Fitting an antibody to death domain-associated protein 6

A tyrosine juts from a helix of human death domain-associated protein 6, just beyond a loop carrying an arginine and a lysine. This patch is the target of an antibody Fv, which we follow through a series of variants. Nobody has measured binding here: the structures and outcomes are all computed predictions.

Target sequence: GPLGSGKKCYKLENEKLFEEFLELCKMQTADHPEVVPFLYNRQQRAHSLFLASAEFCNILSRVLSRARSRPAKLYVYINELCTVLKAHSAKKKLN

Starting design: VH: QVQLQESGPGLVKPSETLSLTCTVSGGSITNKNVYWTWIRQSPGKGLEWIGHIIYGIGTSYNPSLKSRLTISIDTSKTQFSLKLSSVTAADTAIYYCVRDDLQINTAIWGQGTMVTVSS VL: DIQMTQSPSSLSASVGDRVTITCQASQDIKGDLNWYQQKPGKAPKLLIYDATSLATGVPSRFSGSGSGTDFTFTISSLQPEDIATYFCQHQSSSRSAFGGGTKVEIK

Antibody residues are marked VH or VL and numbered sequentially along each chain; unmarked residues belong to the target. Initially, VH meets the helix bearing that tyrosine, Tyr75, while VL covers much of the loop from Arg70 to Lys73. Each variant is made from the best design so far and judged against it.

We begin in CDR-H1 with VH Lys32→Gln, VH Asn33→Val and VH Tyr35→Val. The lysine's backbone and the asparagine hydrogen-bond to Asn79, and the tyrosine to the Ala72 backbone. Applied to this binder, the substitutions are predicted to be detrimental to binding. VH Val33 keeps the asparagine's contact with Val76, but those hydrogen bonds disappear and VH Val35 makes no lasting contact. The loop probably gives up polar interactions without gaining packing in return.

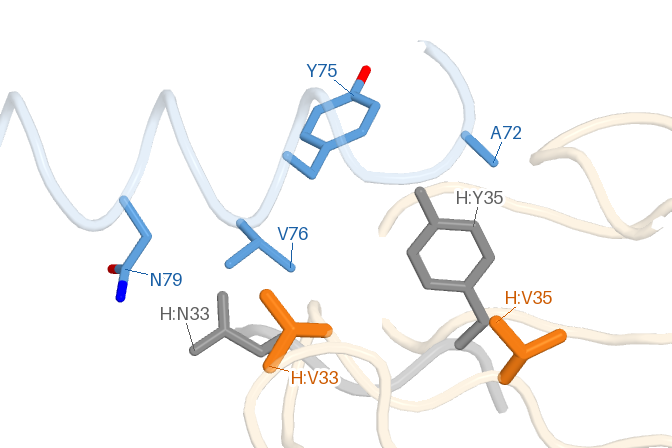
VH Asn33→Val and VH Tyr35→Val near Ala72, Val76 and Asn79, with old side chains gray, new ones orange and target residues blue. Dashes in these pictures mark polar contacts in a single prediction; the description keeps to bonds found in a majority of the models.

Next come VH Lys32→Phe, VH Tyr35→Gln and, in CDR-H3, VH Leu102→Phe. The old residues meet Asn79, Ala72 and Lys73, respectively. This variant's modelled grip on the target loosens sharply. VH Phe32 rests against Asn79 without the backbone hydrogen bond, VH Gln35 loses touch with the target, and VH Phe102 covers Ala72 and Lys73. The added rings apparently cannot make up for what is lost.

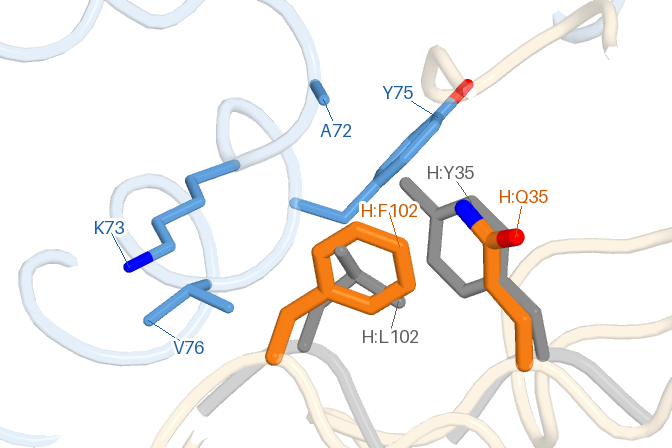
VH Leu102→Phe and VH Tyr35→Gln near Ala72, Lys73 and Tyr75.

In CDR-H2, VH Ile54→Phe and VH Ile57→Met replace residues lying against Tyr75, the latter also against His32, while VH Thr59→Ala alters one that grazes His32. As for this combination, it is expected to bind more loosely. Both larger residues still reach Tyr75, and the methionine adds Glu34 and Val35 but loses a backbone hydrogen bond to His32. Wider contact need not mean a better fit.

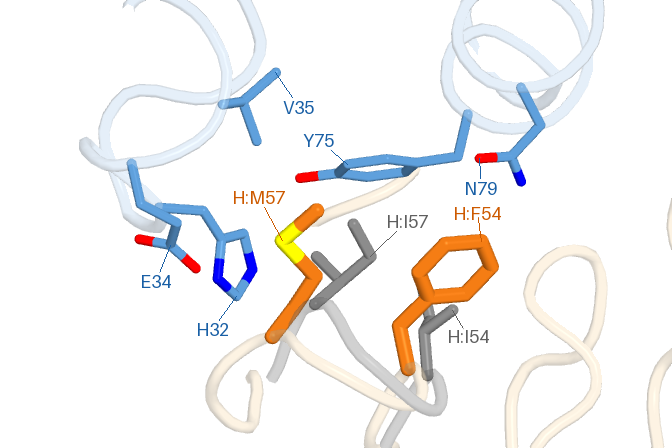
VH Ile57→Met and VH Ile54→Phe near His32, Glu34, Val35 and Tyr75.

VH Lys32→Arg is now paired with VH Thr59→Ala, at the positions that bond to Asn79 and brush His32. In a word, the prediction is better. The arginine keeps both the positive charge and the backbone hydrogen bond, and the alanine still only brushes His32, so the contacts do not explain the gain. Both substitutions are carried forward.

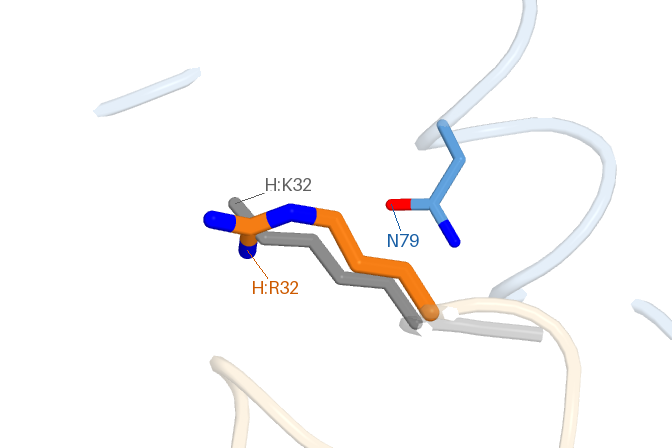
VH Lys32→Arg beside Asn79.

VH Tyr35→Phe comes with VL Ile29→Val and VL Gly31→Leu in CDR-L1. The tyrosine bonds to Ala72, the isoleucine has no stable target contact, and the glycine pairs backbone to backbone with Ser69. In this variant, the predicted interaction is roughly preserved. VH Phe35 settles against Tyr75, perhaps offsetting the missing hydroxyl. VL Leu31 keeps the Ser69 bond and reaches Arg70, while VL Val29 stays out of contact. The variant is not adopted.

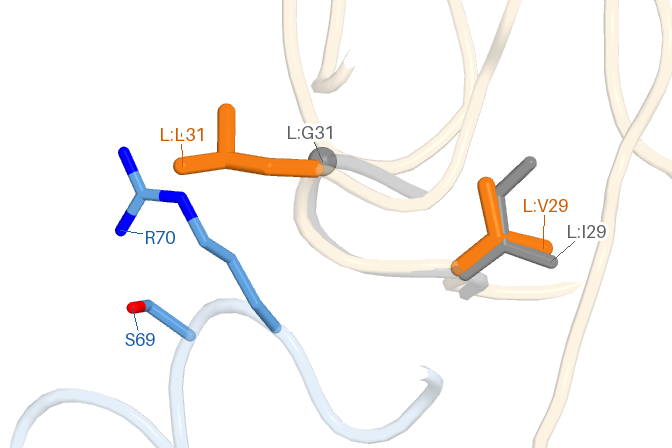
VL Gly31→Leu and VL Ile29→Val, shown with Ser69 and Arg70.

Another variant joins VH Tyr35→Phe to VH Asn33→Arg and VL Asp50→Leu. The asparagine touches Val76 and Asn79, while the CDR-L2 aspartate meets Arg70 and forms a salt bridge with Lys73. Compared with the best design so far, this binder shows a large loss of predicted affinity. It cannot be placed reliably on the target, so its contacts are unknown. Removing an acid and adding a base near a positively charged loop is a plausible cause.

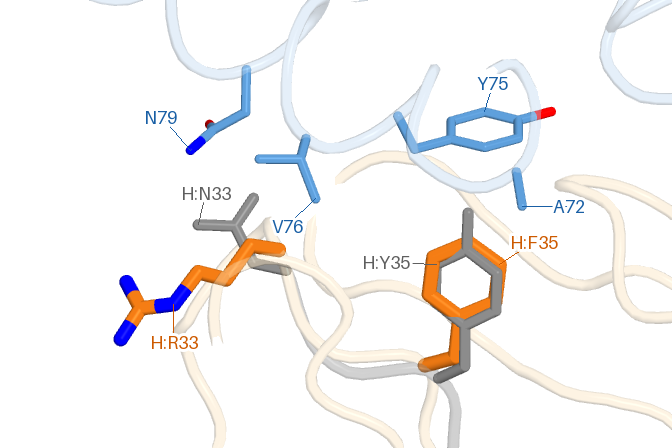
VH Asn33→Arg and VH Tyr35→Phe, shown with Tyr75, Val76 and Asn79.

VH Tyr35→Phe is also tried with VH Ser60→Asn and, in CDR-L3, VL Ser94→Asn. Both serines skim Asp31, and the VH one skims His32 too. Together, these substitutions are predicted to benefit binding. VH Phe35 again trades the Ala72 bond for packing against Tyr75, VH Asn60 hydrogen-bonds to His32, and VL Asn94 lightly touches Gln28 and Asp31. Asparagine's longer reach toward His32 may help, though its effect is not isolated. All three are kept.

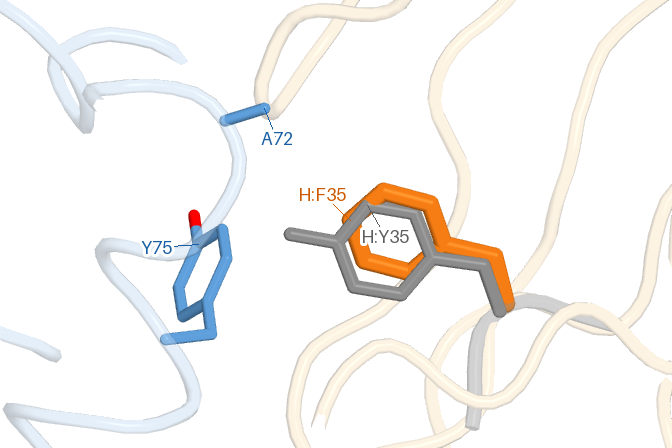
VH Tyr35→Phe beside Ala72 and Tyr75.

Around the basic loop, VH Asn105→Asp changes a hydrogen-bond partner of Lys73, VL Lys30→Gly a residue lying on Pro71, and VL Gly31→Leu one that now just skirts Ser69 and Arg70. The variant's computed grip slackens greatly. VH Asp105 forms a salt bridge with Lys73, but the Pro71 contact goes, VL Leu31 adds little, and VL Asp32 stops packing against Arg70. Lost packing may outweigh the new charge pairing.

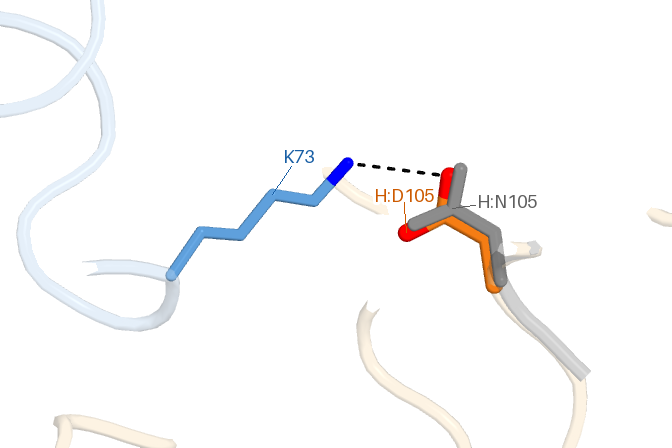
VH Asn105→Asp beside Lys73.

Now take VH Arg32→Gly, VH Asn105→Tyr and VL Ser93→Tyr, where the old residues bond to Asn79, bond to Lys73 and lean on Tyr75, respectively. For this set, the expectation is much looser binding. Both hydrogen bonds vanish, although VH Tyr105 lies along Lys73 and VL Tyr93 keeps Tyr75 while bonding to the Gln28 backbone. The polar links to Asn79 and Lys73 may be worth more than their replacements.

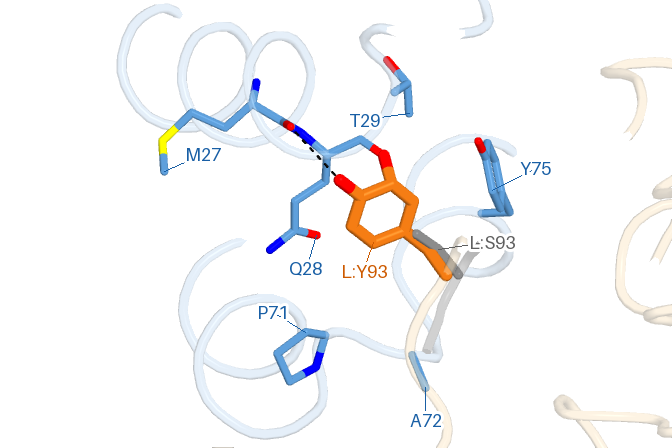
VL Ser93→Tyr near Gln28, Thr29 and Tyr75.

The next variant carries VH Ile57→Tyr, VL Asp50→Tyr and VL Asn94→Ile. The isoleucine nestles among His32, Val35 and Tyr75, the aspartate pairs with Lys73, and the asparagine grazes Gln28 and Asp31. Summed up briefly, the prediction is far worse. VH Tyr57 extends to Ile78 and Asn79, VL Tyr50 bonds to the Ser69 backbone, and VL Ile94 meets Gln28 and Thr29. However, Lys73 loses its salt bridge and its hydrogen bond with VH Asn105, probably leaving its charge poorly satisfied.

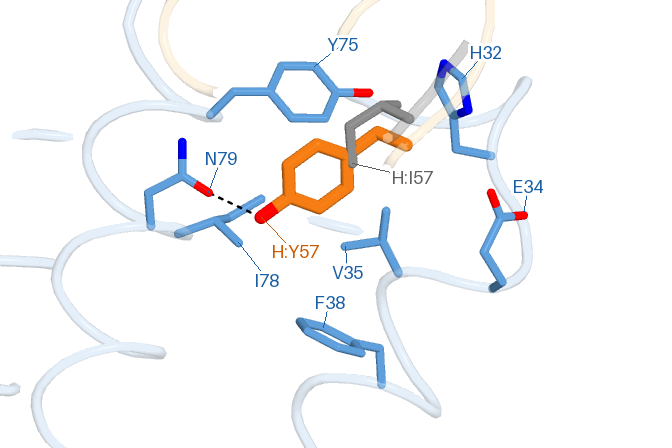
VH Ile57→Tyr among His32, Val35, Tyr75, Ile78 and Asn79.

VH Arg32→Gln and VH Asn60→Tyr replace hydrogen-bond partners of Asn79 and His32, while VL Gly31→Tyr puts a ring where glycine skirts Ser69 and Arg70. In this variant, the modelled interaction is greatly weakened. VL Tyr31 engages both of its neighbours, but the VH bonds are gone, and VH Ile54 and VL Ser93 come away from Tyr75. Contact at the edge seems to be gained while the centre suffers.

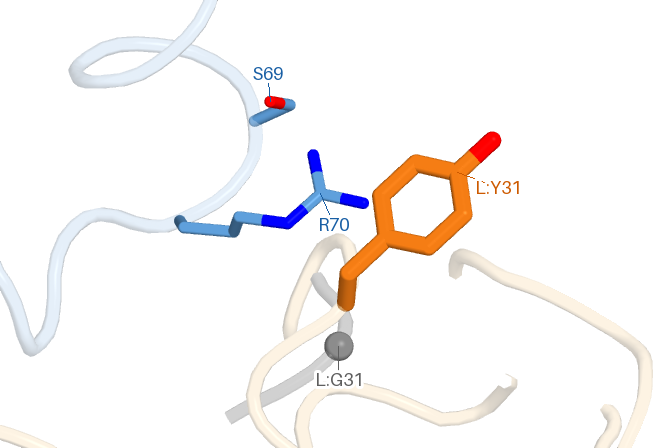
VL Gly31→Tyr beside Ser69 and Arg70.

VH Gly58→Arg and VL Gly31→Asn alter glycines at the fringe, near His32 and Ser69 respectively. With them, VL Asp32→Asn changes a residue that sits against Arg70 and bonds to the Ala72 backbone. Relative to the best design so far, computed affinity falls steeply. No trustworthy bound arrangement emerges. One possibility is again electrostatic, since an acid is neutralized and an arginine added; crowding at the former glycines is another.

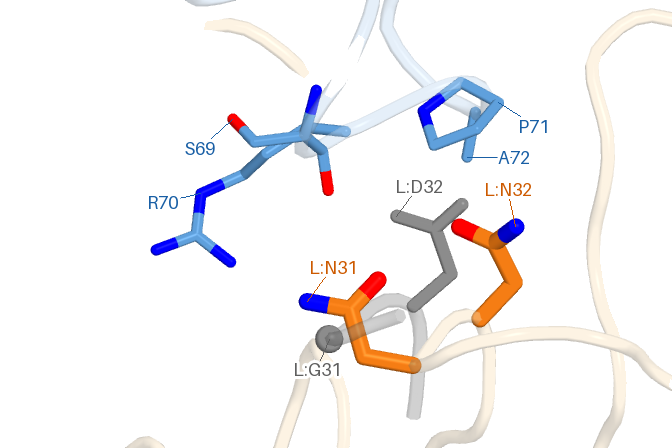
VL Asp32→Asn and VL Gly31→Asn, shown with Ser69, Arg70, Pro71 and Ala72.

VL Gly31→Trp and VL Ser92→Ile enlarge residues in only glancing contact, the glycine with Ser69 and Arg70 and the serine with Ala72. On this binder, the pair is predicted to be highly detrimental to binding. The tryptophan lies across Ser69 and Arg70, and the isoleucine still hardly reaches Ala72. These contacts leave the loss unexplained, though the extra bulk could strain the antibody's loops.

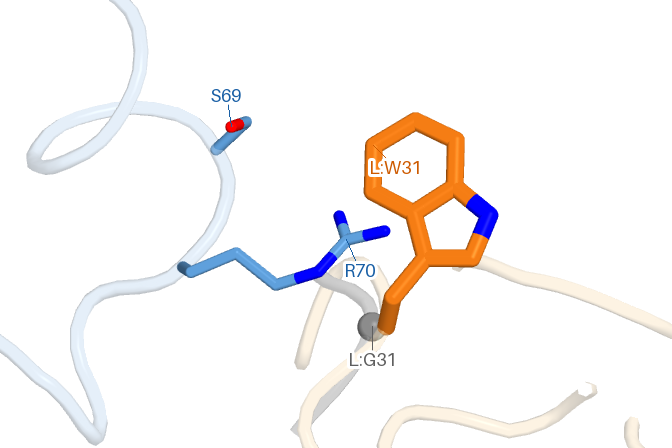
VL Gly31→Trp beside Ser69 and Arg70.

VH Ile54→Trp, VH Asn60→Gln and VL Asp50→Tyr change partners of Tyr75, His32 and Lys73, respectively. The variant's predicted hold on the target loosens drastically, and its placement is too uncertain to read contacts from. Every variant lacking VL Asp50 has fared badly, which suggests that its charge matters, although other substitutions always accompany its removal.

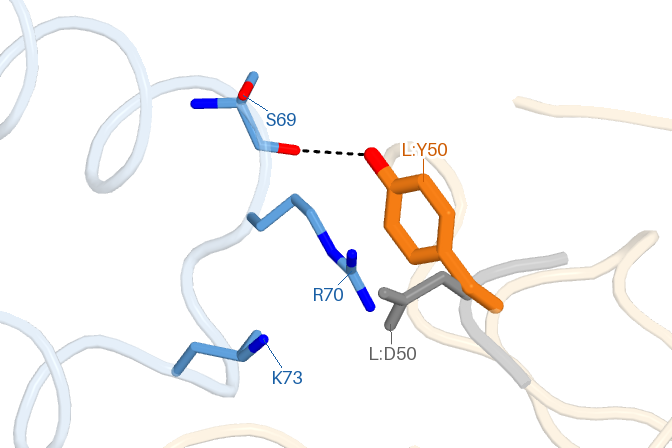
VL Asp50→Tyr, shown with Ser69, Arg70 and Lys73.

VH Phe35→Leu, VH Ile54→Thr and VH Ile57→Met all replace side chains pressed against Tyr75. As for this trio, it is expected to bind far more loosely. Each new residue still touches Tyr75, and the methionine also reaches Ile78, so the contacts offer no clear explanation. A smaller leucine and a more polar threonine may enclose the ring less well.

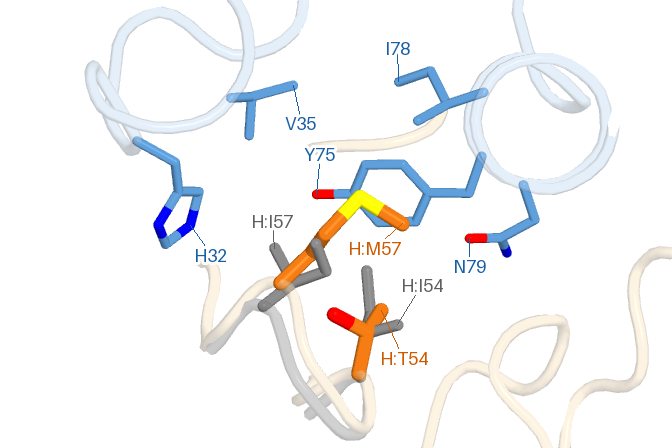
VH Ile57→Met and VH Ile54→Thr near His32, Val35, Tyr75 and Ile78.

In CDR-L3, VL Gln91→Leu and VL Ser92→Gly change residues that brush Ala72, and VL Ser93→Ile one that leans on Tyr75. The computed verdict, in a word, is better. VL Leu91 and VL Gly92 remain marginal contacts, while VL Ile93 spans Leu74 and Tyr75. Nearby, VL Asn94 gains a hydrogen bond to the Gln28 backbone, and the VH Leu102 backbone gains one to Lys73. Isoleucine plausibly suits this nonpolar patch, and glycine may let the loop settle, but the credit cannot be divided. All three are kept.

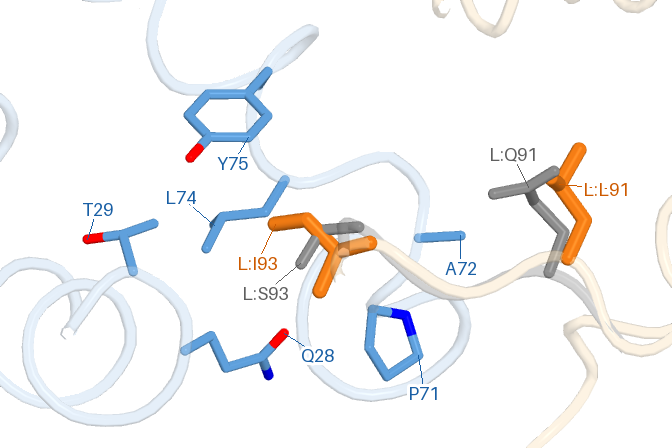
VL Ser93→Ile and VL Gln91→Leu near Gln28, Ala72, Leu74 and Tyr75.

That variant is the best overall, predicted to be far better than the start. It carries VH Lys32→Arg, VH Tyr35→Phe, VH Thr59→Ala and VH Ser60→Asn, along with VL Gln91→Leu, VL Ser92→Gly, VL Ser93→Ile and VL Ser94→Asn.

Final design: VH: QVQLQESGPGLVKPSETLSLTCTVSGGSITNRNVFWTWIRQSPGKGLEWIGHIIYGIGANYNPSLKSRLTISIDTSKTQFSLKLSSVTAADTAIYYCVRDDLQINTAIWGQGTMVTVSS VL: DIQMTQSPSSLSASVGDRVTITCQASQDIKGDLNWYQQKPGKAPKLLIYDATSLATGVPSRFSGSGSGTDFTFTISSLQPEDIATYFCQHLGINRSAFGGGTKVEIK

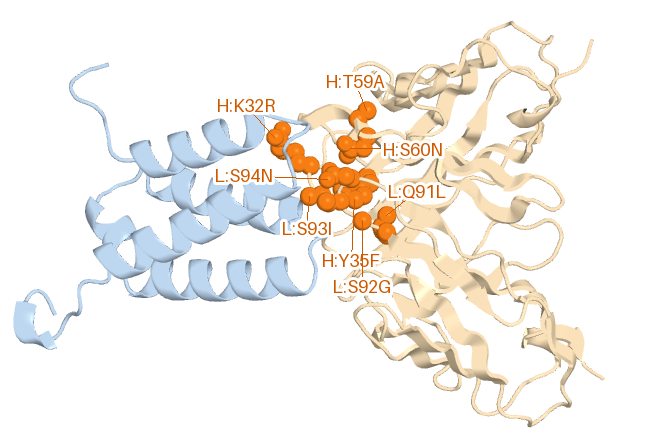
The final complex, with the target pale blue, the binder pale orange and side chains that differ from the start as orange spheres.

What does this target want? The predictions favor branched, nonpolar side chains around Tyr75, supplied by VH Ile54, VH Ile57 and VL Ile93. Facing Arg70 through Lys73, they favor the acids VL Asp32 and VL Asp50, supported by the amide of VH Asn105 and by VL Lys30 against Pro71. Hydrogen bonds complete the rim: VH Asn33 and the VH Arg32 backbone to Asn79, VH Asn60 to His32, and VL Asn94 to Gln28.

Because the substitutions come in groups, the cautions are inferences. The predictions disfavor removing the VL acids, giving up the CDR-H1 bonds to Asn79, enlarging the CDR-H2 isoleucines or putting an aromatic ring at VL position 31. They favor snug packing around the tyrosine, with its charged and polar neighbours still paired.